The starting design is an antibody Fv that sits against a helix and adjoining loop of a BPSL0761 family protein from the Pseudomonas syringae group. All structures here are modeled, so every effect on binding is a prediction rather than a measurement.

Target: MRPPAEWRASTMTTAYERTRSVIETGGFLARISRDKTLPDRVREQARQLLRHYPTAEAVRLAGRCEAIRQVEV

Starting design: VH: QVQLKQSGPGLVQPSQSLSITCTVSGFSLTDYDIHWVRQSPGKGLEWLGLIWAFVFPDYSPAFISRLSISEDNSKSQVFFKMNSLQADDTAIYFCARDTNNIEDSYLDYWGQGTSVTVSS VL: DIVMTQSQKFMSTTVGDRVSITCKASQNIGSDVAWYQQKPGQSPKLLIYSASSRYTGVPDRFTGSGSGTDFTLTISNMQSEDLADYFCQQDYSYPQATFGGGTKLEIK

Backbone model:
């Protein structure tokens, strides 16, 4: 595995961009879990990650909170 | 009661764009995927793409370069736009609801269709 | 991509007959097939899902069968209102919804 520095989100990432990324990741996991052309192990992993994945509404709320904190700091 | 209502029929000249609005009622777009399918005499039913319950579109590879699907959940509307139409794009265009079952994906409610004619 | 093939484009039948419409998938898709009926001037209607499960409100004379690559929609005791096009659809490779070419029933 690579060091955490390569995983670091850009310091230029806006709250909006992060919010969209999290929502789109949920959609991607849902696609993986439903695409039966993929191996069962991959599909099951996607289902497991989705079990506790936040709703789009919850992600959007967190994004608004992030945007407020970015302006205040 | 579940309904999908589409904008009316269209006459489109070659190279122009097609825009269709699908207005849904009886369910929330945050809970169901909306597919777009067209029907022509020569090609039958063709899947074009969908927009996810998370407002995330996906497109058939054949149409990805000229197709855009978006939505406005506050208005319960899905928007379909296809560019650079040619004569063989003449078809009836449908929006349809995915049941969103984990193990099954089938289209239980369909819009009435929008008849689109592209002059040759 | 998964291809769904309905080899019979037209089928002629009479009221009271038993009609079987076939659909072949290009690969094993288990039971991941839906069948749709489309009457002239109307939108498609879901008849069968998961190869053999009847959708709500669909008459008992419609029966789906098959698994793997070969699927059949059977209409027993054909009625005049069953004049329609019939399409199979795979739901195996989400999100793509690939349809067969259709089979048109003609009553003559």
């Amino acid at each position: 595995m690579r060091p955490p520095a390569e995983w670091r989100a850009s310091t230029m990432t806006t709250a909006y961009e992060r919010t969209r990324s999290v929502i789109e990741t949920g959609g991607f996991l849902a696609r993986i879990s439903r695409d039966k052309t993929l191996p069962d192990r991959v599909r099951e992993q996607a289902r497991q990650l989705l079990r506790h994945y936040p709703t789009a509404e919850a992600v959007r709320l967190a994004g608004r909170c992030e945007a407020i904190r970015q302006v205040e700091v | 009661q579940v309904q999908l209502k589409q904008s009316g029929p269209g006459l489109v000249q070659p190279s122009q764009s097609l825009s269709i609005t699908c207005t849904v009622s009886g369910f929330s777009l945050t809970d169901y995927d909306i597919h777009w399918v067209r029907q022509s005499p020569g090609k039958g039913l063709e899947w074009l793409g969908l927009i996810w319950a998370f407002v995330f579109p996906d497109y058939s590879p054949a149409f990805i370069s000229r197709l855009s699907i978006s939505e406005d959940n506050s208005k319960s509307q899905v928007f379909f736009k296809m560019n650079s139409l040619q004569a063989d794009d003449t078809a009836i265009y449908f929006c349809a609801r995915d049941t969103n079952n984990i193990e099954d994906s089938y289209l239980d409610y369909w819009g009435q269709g929008t008849s689109v004619t592209v002059s040759s | 991509d998964i291809v769904m093939t309905q080899s019979q484009k037209f089928m002629s039948t009479t009221v009271g007959d038993r009609v079987s419409i076939t659909c072949k998938a290009s690969q094993n898709i288990g039971s991941d097939v839906a069948w749709y009926q489309q009457k002239p001037g109307q939108s498609p209607k879901l008849l069968i899902y998961s190869a053999s499960s009847r959708y709500t409100g669909v008459p008992d004379r419609f029966t789906g069968s098959g698994s793997g690559t070969d699927f059949t929609l059977t209409i027993s005791n054909m009625q005049s209102e069953d004049l329609a096009d019939y399409f199979c659809q795979q739901d195996y490779s989400y999100p793509q919804a690939t349809f067969g070419g259709g089979t048109k029933l003609e009553i003559k």

Binder residues are marked HC (heavy chain) or LC (light chain) and numbered sequentially along each chain, not by an antibody scheme. Unmarked residues belong to the target.

Acidic binder side chains meet a basic surface: HC D33 and HC D98 form salt bridges with R34, HC D58 with R31, HC E103 with R43, and LC D32 with K36. Aromatic rings lie alongside, with HC W52 against G27 and R31, HC F54 against I23, HC F56 against E24, LC Y92 against K36 and T37, and LC Y94 against R31 and R34.

## Trial 1

The first swaps are HC F54K + LC Y94G. The phenylalanine, in CDR-H2, rests on I23, while the tyrosine, in CDR-L3, covers R31 and R34 and hydrogen-bonds to the latter.

Predicted binding is improved, and both swaps are kept. The pose shifts: HC K54 lies against Y53 and hydrogen-bonds to the backbone of Y53 and A56, while LC G94 pairs backbone to backbone with R34. HC W52 moves from G27 to R34, and HC F56 gains I23 and G26. Removing two rings may let the main chains approach, though neither swap can be credited alone.

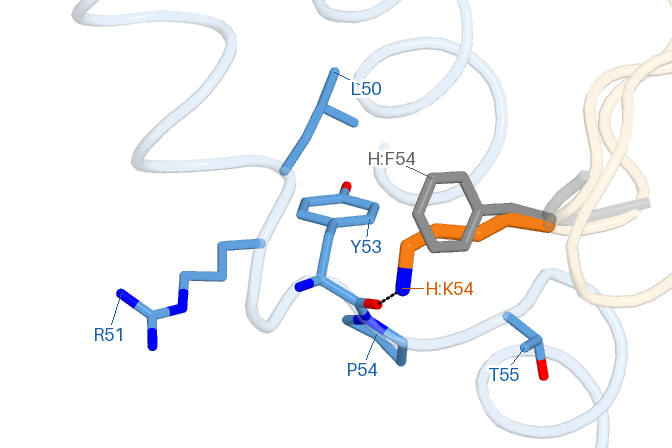
HC F54K near L50, R51 and Y53, with the old binder laid onto the new pose, the old side chain gray, the new one orange and target residues blue. Dashes in these pictures mark polar contacts in a single prediction; the text counts only contacts that most of the models share.

## Trial 2

HC K54E + HC F56E places two acids in CDR-H2. The lysine holds Y53 and A56, and the phenylalanine covers I23, G26, G27, Y53, T55 and A56.

The variant ranks lower than the best design so far. HC E54 touches only T55, and HC E56 forms a salt bridge with R60, which probably cannot repay the lost hydrogen bonds and packing.

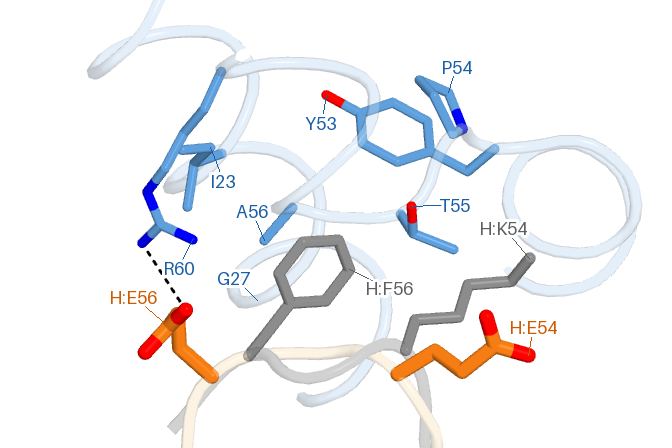
HC K54E + HC F56E with I23, Y53, T55, A56 and R60.

## Trial 3

HC F56D + HC D58S replaces that same ring and the aspartate paired with R31.

Computed binding goes down sharply. No reliable pose emerges, so new contacts cannot be assigned. Losing a broad nonpolar contact and a salt bridge together is a plausible cause.

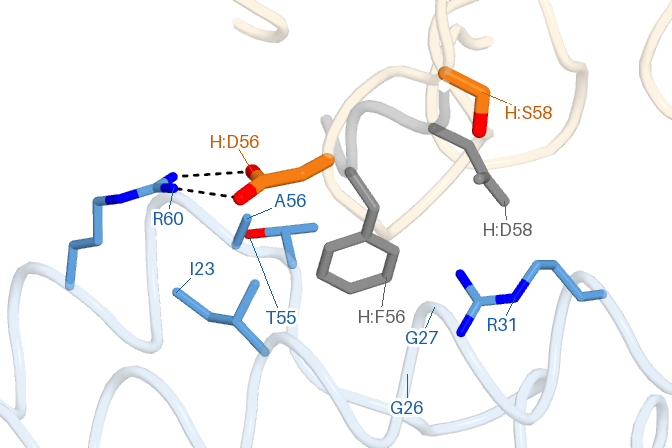
HC F56D + HC D58S with I23, G27, R31 and A56.

## Trial 4

HC S105Q + LC G94S enlarges two residues that hydrogen-bond to R34, the serine from CDR-H3 and the glycine through its backbone.

Predicted binding is reduced. Both new residues touch R34 without those bonds, although LC S94 bonds to the R31 backbone and HC N100 to R34. The smaller residues may allow better geometry around this arginine.

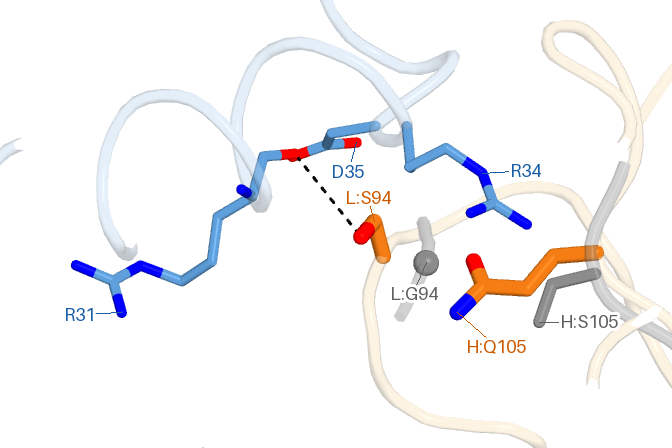
HC S105Q + LC G94S beside R31, R34 and D35.

## Trial 5

HC K54G + LC G94Y removes the lysine that reaches Y53 and restores tyrosine where glycine meets the R34 backbone.

This design ranks lower. The pose shifts, LC Y94 recovers its original contacts, and HC G54 only grazes A56 and R60. HC F56 leaves G26 and Y53 for E24. The binder appears to slip back toward its starting arrangement.

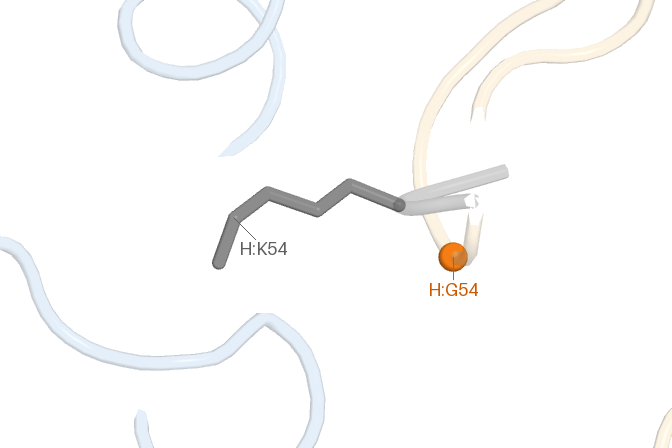
HC K54G, with the old binder laid onto the new pose and no target residue close enough to draw.

## Trial 6

In HC W52Q + LC P95Q, glutamines replace a tryptophan spanning A30, R31 and R34 and a proline resting on R31.

Computed binding goes down. LC Q95 still meets R31, but HC Q52 hardly reaches the helix. A flexible amide is probably a poor substitute for a flat ring against alanine and the long arginine side chains.

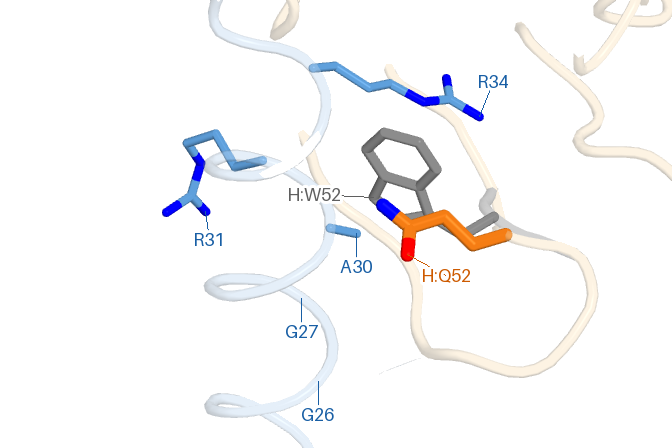
HC W52Q facing G27, A30, R31 and R34.

## Trial 7

HC D58A + LC P95Y changes two partners of R31, the aspartate that balances its charge and the proline beside it.

The design ranks far lower, and its placement on the target is uncertain. The missing salt bridge, crowding by tyrosine, or both could be responsible.

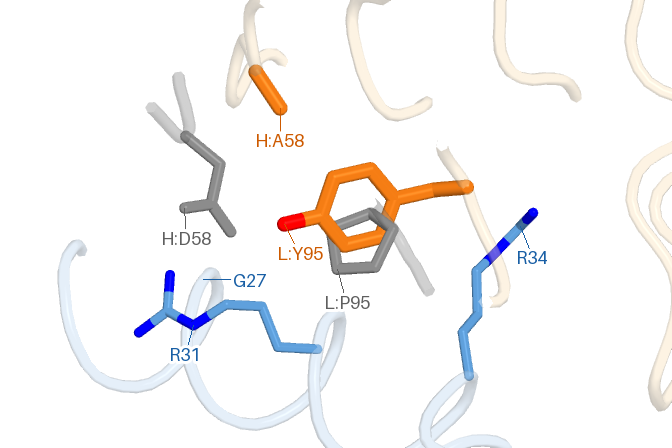
HC D58A + LC P95Y around G27, R31 and R34.

## Trial 8

LC S93G + LC G94S moves the CDR-L3 glycine by one position. The old serine brushes R34, D35 and T37, and the old glycine bonds to the R34 backbone.

Predicted binding is reduced. LC S94 lies against R34 and D35 but lacks the backbone bond, as in trial 4. That bond seems to require glycine at this exact position, perhaps for the backbone angles it permits.

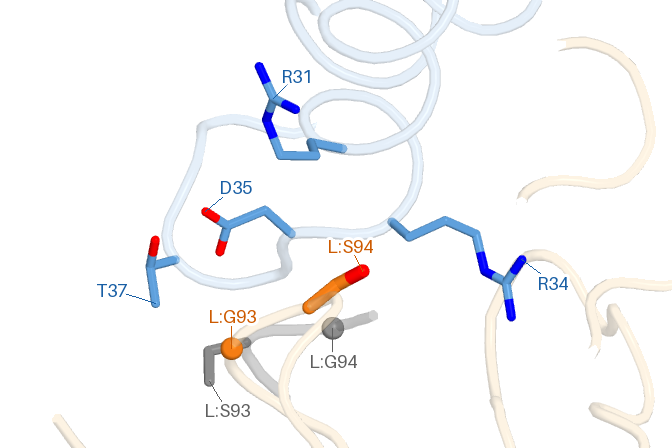
LC S93G + LC G94S near R34, D35 and T37.

## Trial 9

Within CDR-H3, HC N100R + HC D104S replaces an asparagine at the fringe of R34 and an aspartate salt-bridged to K36.

The pair ranks lower. HC R100 finds no lasting partner, and HC S104 only skims R34 and K36. Adding a positive charge while removing a negative one likely suits this basic surface poorly.

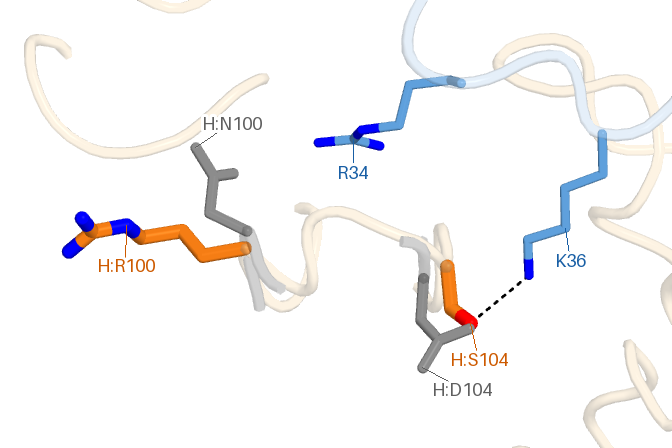
HC N100R + HC D104S with R34 and K36.

## Trial 10

HC K54G + LC S93G trims the lysine that holds Y53 and the serine loosely adjoining R34, D35 and T37.

Computed binding goes down. HC G54 keeps the backbone bond to A56 but loses Y53, and HC F56 slides from G26, Y53 and A56 toward E24. Together with trial 5, this suggests that the lysine side chain helps seat the nearby ring.

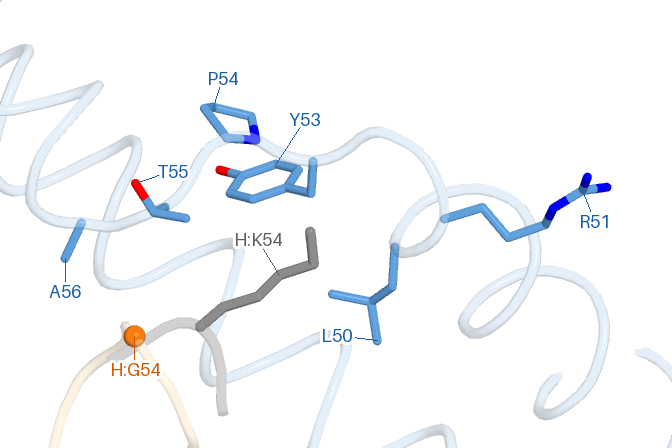
HC K54G near L50, R51, Y53 and A56.

## Trial 11

HC D33Q + LC D32Q neutralizes an acid in each chain's first CDR, paired with R34 and K36 respectively.

Predicted binding is reduced. Each glutamine hydrogen-bonds to the same partner, and HC K54 loses its bond to Y53. Neutral amides probably supply less attraction than the two salt bridges, but the cost cannot be divided between the swaps.

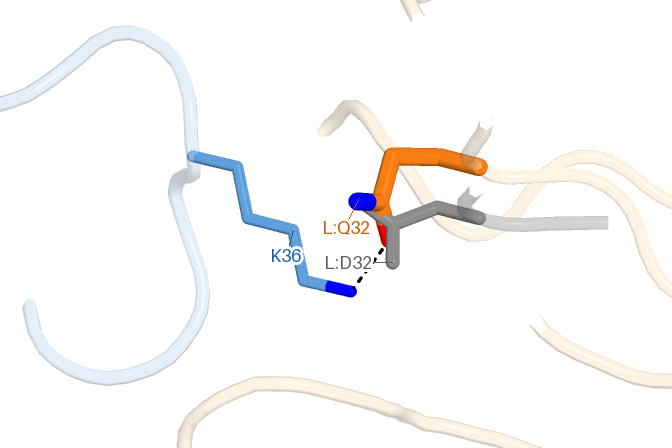
LC D32Q beside K36.

## Trial 12

LC Y92G + LC P95L alters CDR-L3. The tyrosine lies along K36 and T37 and shares a backbone bond with K36, while the proline touches R31.

Computed binding goes down steeply, leaving no dependable pose. Removing both a broad ring and a rigid proline may cost the loop its shape as well as its packing.

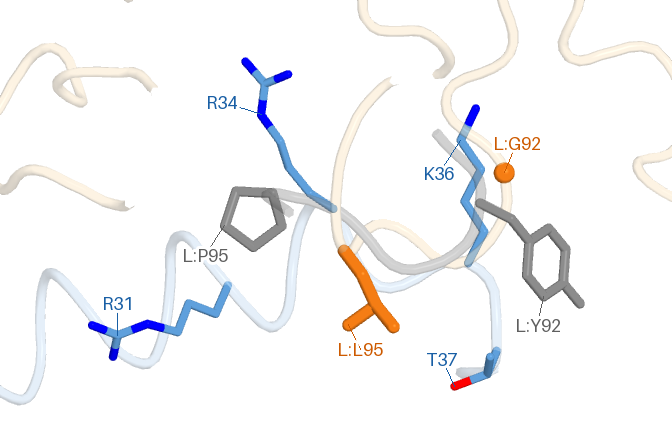
LC Y92G + LC P95L with R31, R34, K36 and T37.

## Trial 13

HC F56M + HC D58Y exchanges the ring covering the patch around G26 and Y53, along with the acid paired with R31.

The result ranks lower. HC M56 reaches only I23 and E24, and HC Y58 leans on R31 without a salt bridge. Bulk alone apparently cannot replace the ring's shape and the acid's charge.

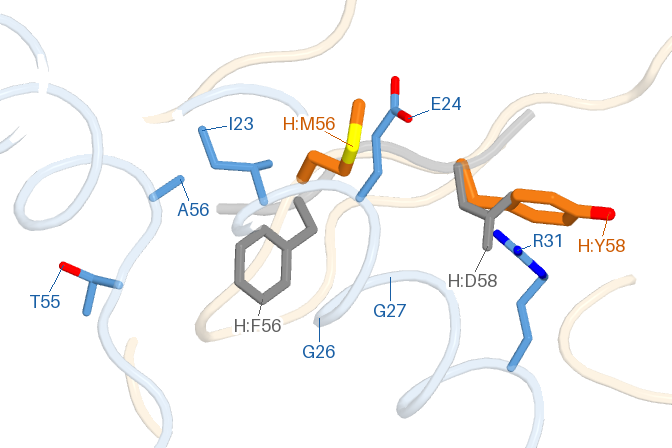
HC F56M + HC D58Y with I23, E24, G26 and R31.

## Trial 14

HC F56Y + LC G94E adds a hydroxyl to the ring over G26 and Y53 and an acidic side chain where glycine bonds to R34.

Predicted binding is reduced, and the pose is too uncertain for contacts to explain why. Either site may lack room, so the hydroxyl cannot be blamed separately.

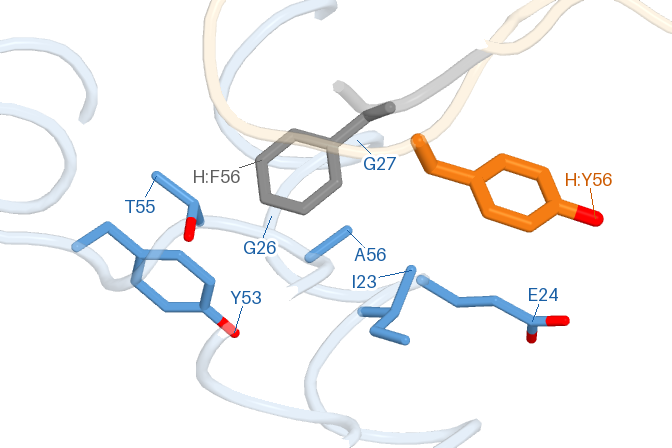
HC F56Y among I23, G26, G27, Y53 and A56.

## Trial 15

The best design so far still comes from trial 1. HC W52Y + HC D98N changes its tryptophan over A30, R31 and R34 and a CDR-H3 aspartate salt-bridged to R34.

The variant ranks higher, and both swaps carry forward. HC Y52 keeps A30 and R34, while HC N98 scarcely meets R34. HC I102 and LC D91 gain backbone hydrogen bonds to R34 and K36 respectively, and HC E103 trades its K36 bond for packing against R47. These adjustments may outweigh the lost salt bridge.

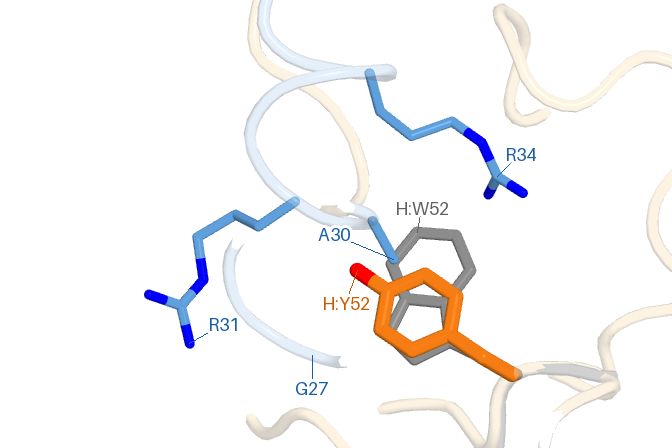
HC W52Y against G27, A30, R31 and R34.

## Trial 16

HC P57T + LC D32S replaces a CDR-H2 proline with no stable target contact and an aspartate paired with K36.

Computed binding goes up, making this the best design so far. HC T57 also lacks a steady partner, and LC S32 only brushes K36, but HC K54 gains a bond to the L50 backbone. The local contacts do not explain the gain; removing proline might let CDR-H2 settle differently.

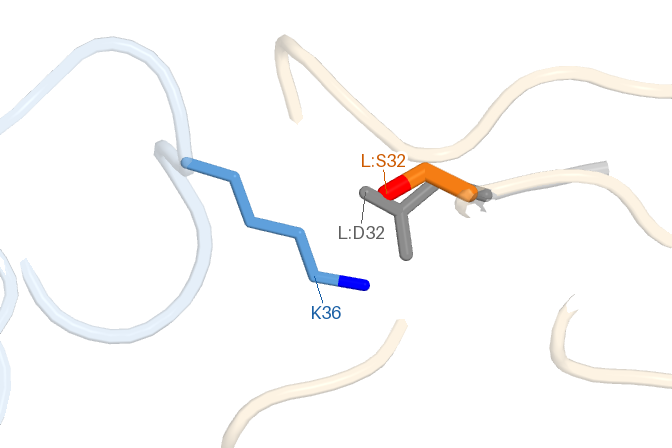
LC D32S next to K36.

## Trial 17

HC V55G + HC I102P replaces a valine touching E57 and an isoleucine that rests on R47 and bonds to R34 through its backbone.

Predicted binding is improved, and the swaps are kept. HC G55 makes little contact, HC P102 retains the R34 bond but leaves R47, and HC F56 picks up T55. Loop shape is a likely reason, with glycine easing the CDR-H2 turn or proline steadying CDR-H3.

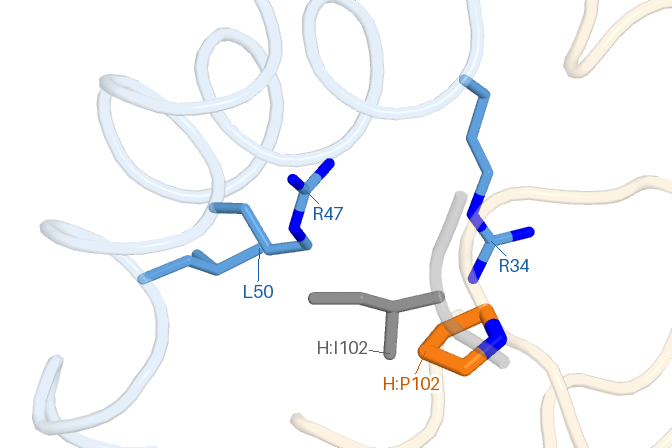
HC I102P near R34, R47 and L50.

## Trial 18

HC D33W + HC E103D puts a ring in place of the acid paired with R34 and shortens the acid paired with R47.

This design ranks lower. HC D103 bridges both R43 and R47, but HC W33 merely lies against R34, which loses its packing with HC Y52 and LC P95. Disturbing R34 probably costs more than the new contacts return.

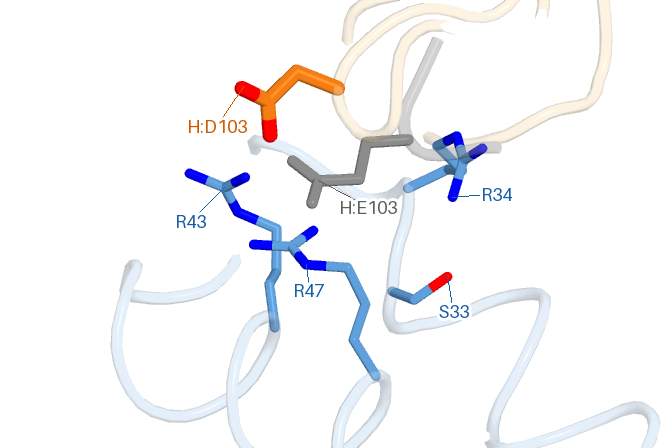
HC E103D with S33, R34, R43 and R47.

## The final design and what the target favors

The design from trial 17 is the best overall, ranking far higher than the start with a confidently predicted interface. It carries HC W52Y + HC F54K + HC V55G + HC P57T + HC D98N + HC I102P + LC D32S + LC Y94G.

Final design: VH: QVQLKQSGPGLVQPSQSLSITCTVSGFSLTDYDIHWVRQSPGKGLEWLGLIYAKGFTDYSPAFISRLSISEDNSKSQVFFKMNSLQADDTAIYFCARNTNNPEDSYLDYWGQGTSVTVSS VL: DIVMTQSQKFMSTTVGDRVSITCKASQNIGSSVAWYQQKPGQSPKLLIYSASSRYTGVPDRFTGSGSGTDFTLTISNMQSEDLADYFCQQDYSGPQATFGGGTKLEIK

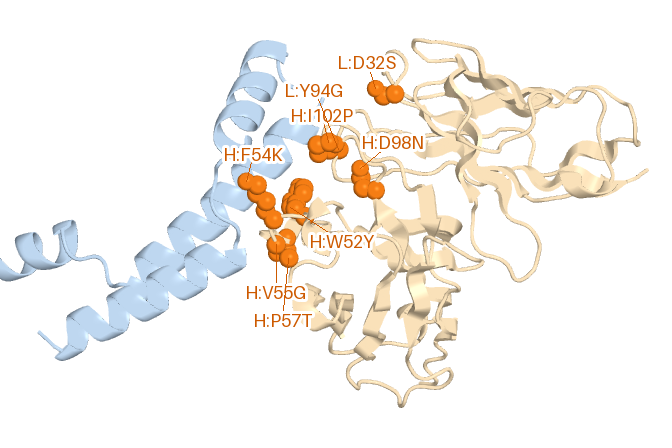
The final complex, with the target pale blue, the binder pale orange and side chains that differ from the start as orange spheres.

The predictions favor well-placed acids facing the target's basic residues: HC D33 at R34, HC D58 at R31, HC E103 at R47, and HC D104 and LC D91 at K36. Not every salt bridge is needed, since HC D98 and LC D32 can be given up while other acids serve the same partners.

They also favor rings for packing: phenylalanine at HC 56 over the patch around G26 and Y53, an aromatic at HC 52 against A30 and R34, tyrosine at LC 92 along K36 and T37, and proline at LC 95 beside R31 and R34. Hydrogen bonds involving the backbone complete the fit, with lysine at HC 54 reaching L50, R51, Y53 and A56, and glycine at LC 94 and proline at HC 102 meeting R34.

Because the swaps come in pairs, each preference is an inference. Within that limit, the predictions argue against adding a side chain at LC 94, replacing HC K54 or HC F56, removing the ring at HC 52, disturbing LC Y92 and LC P95, or giving up the acids at HC 33, HC 58 and HC 104.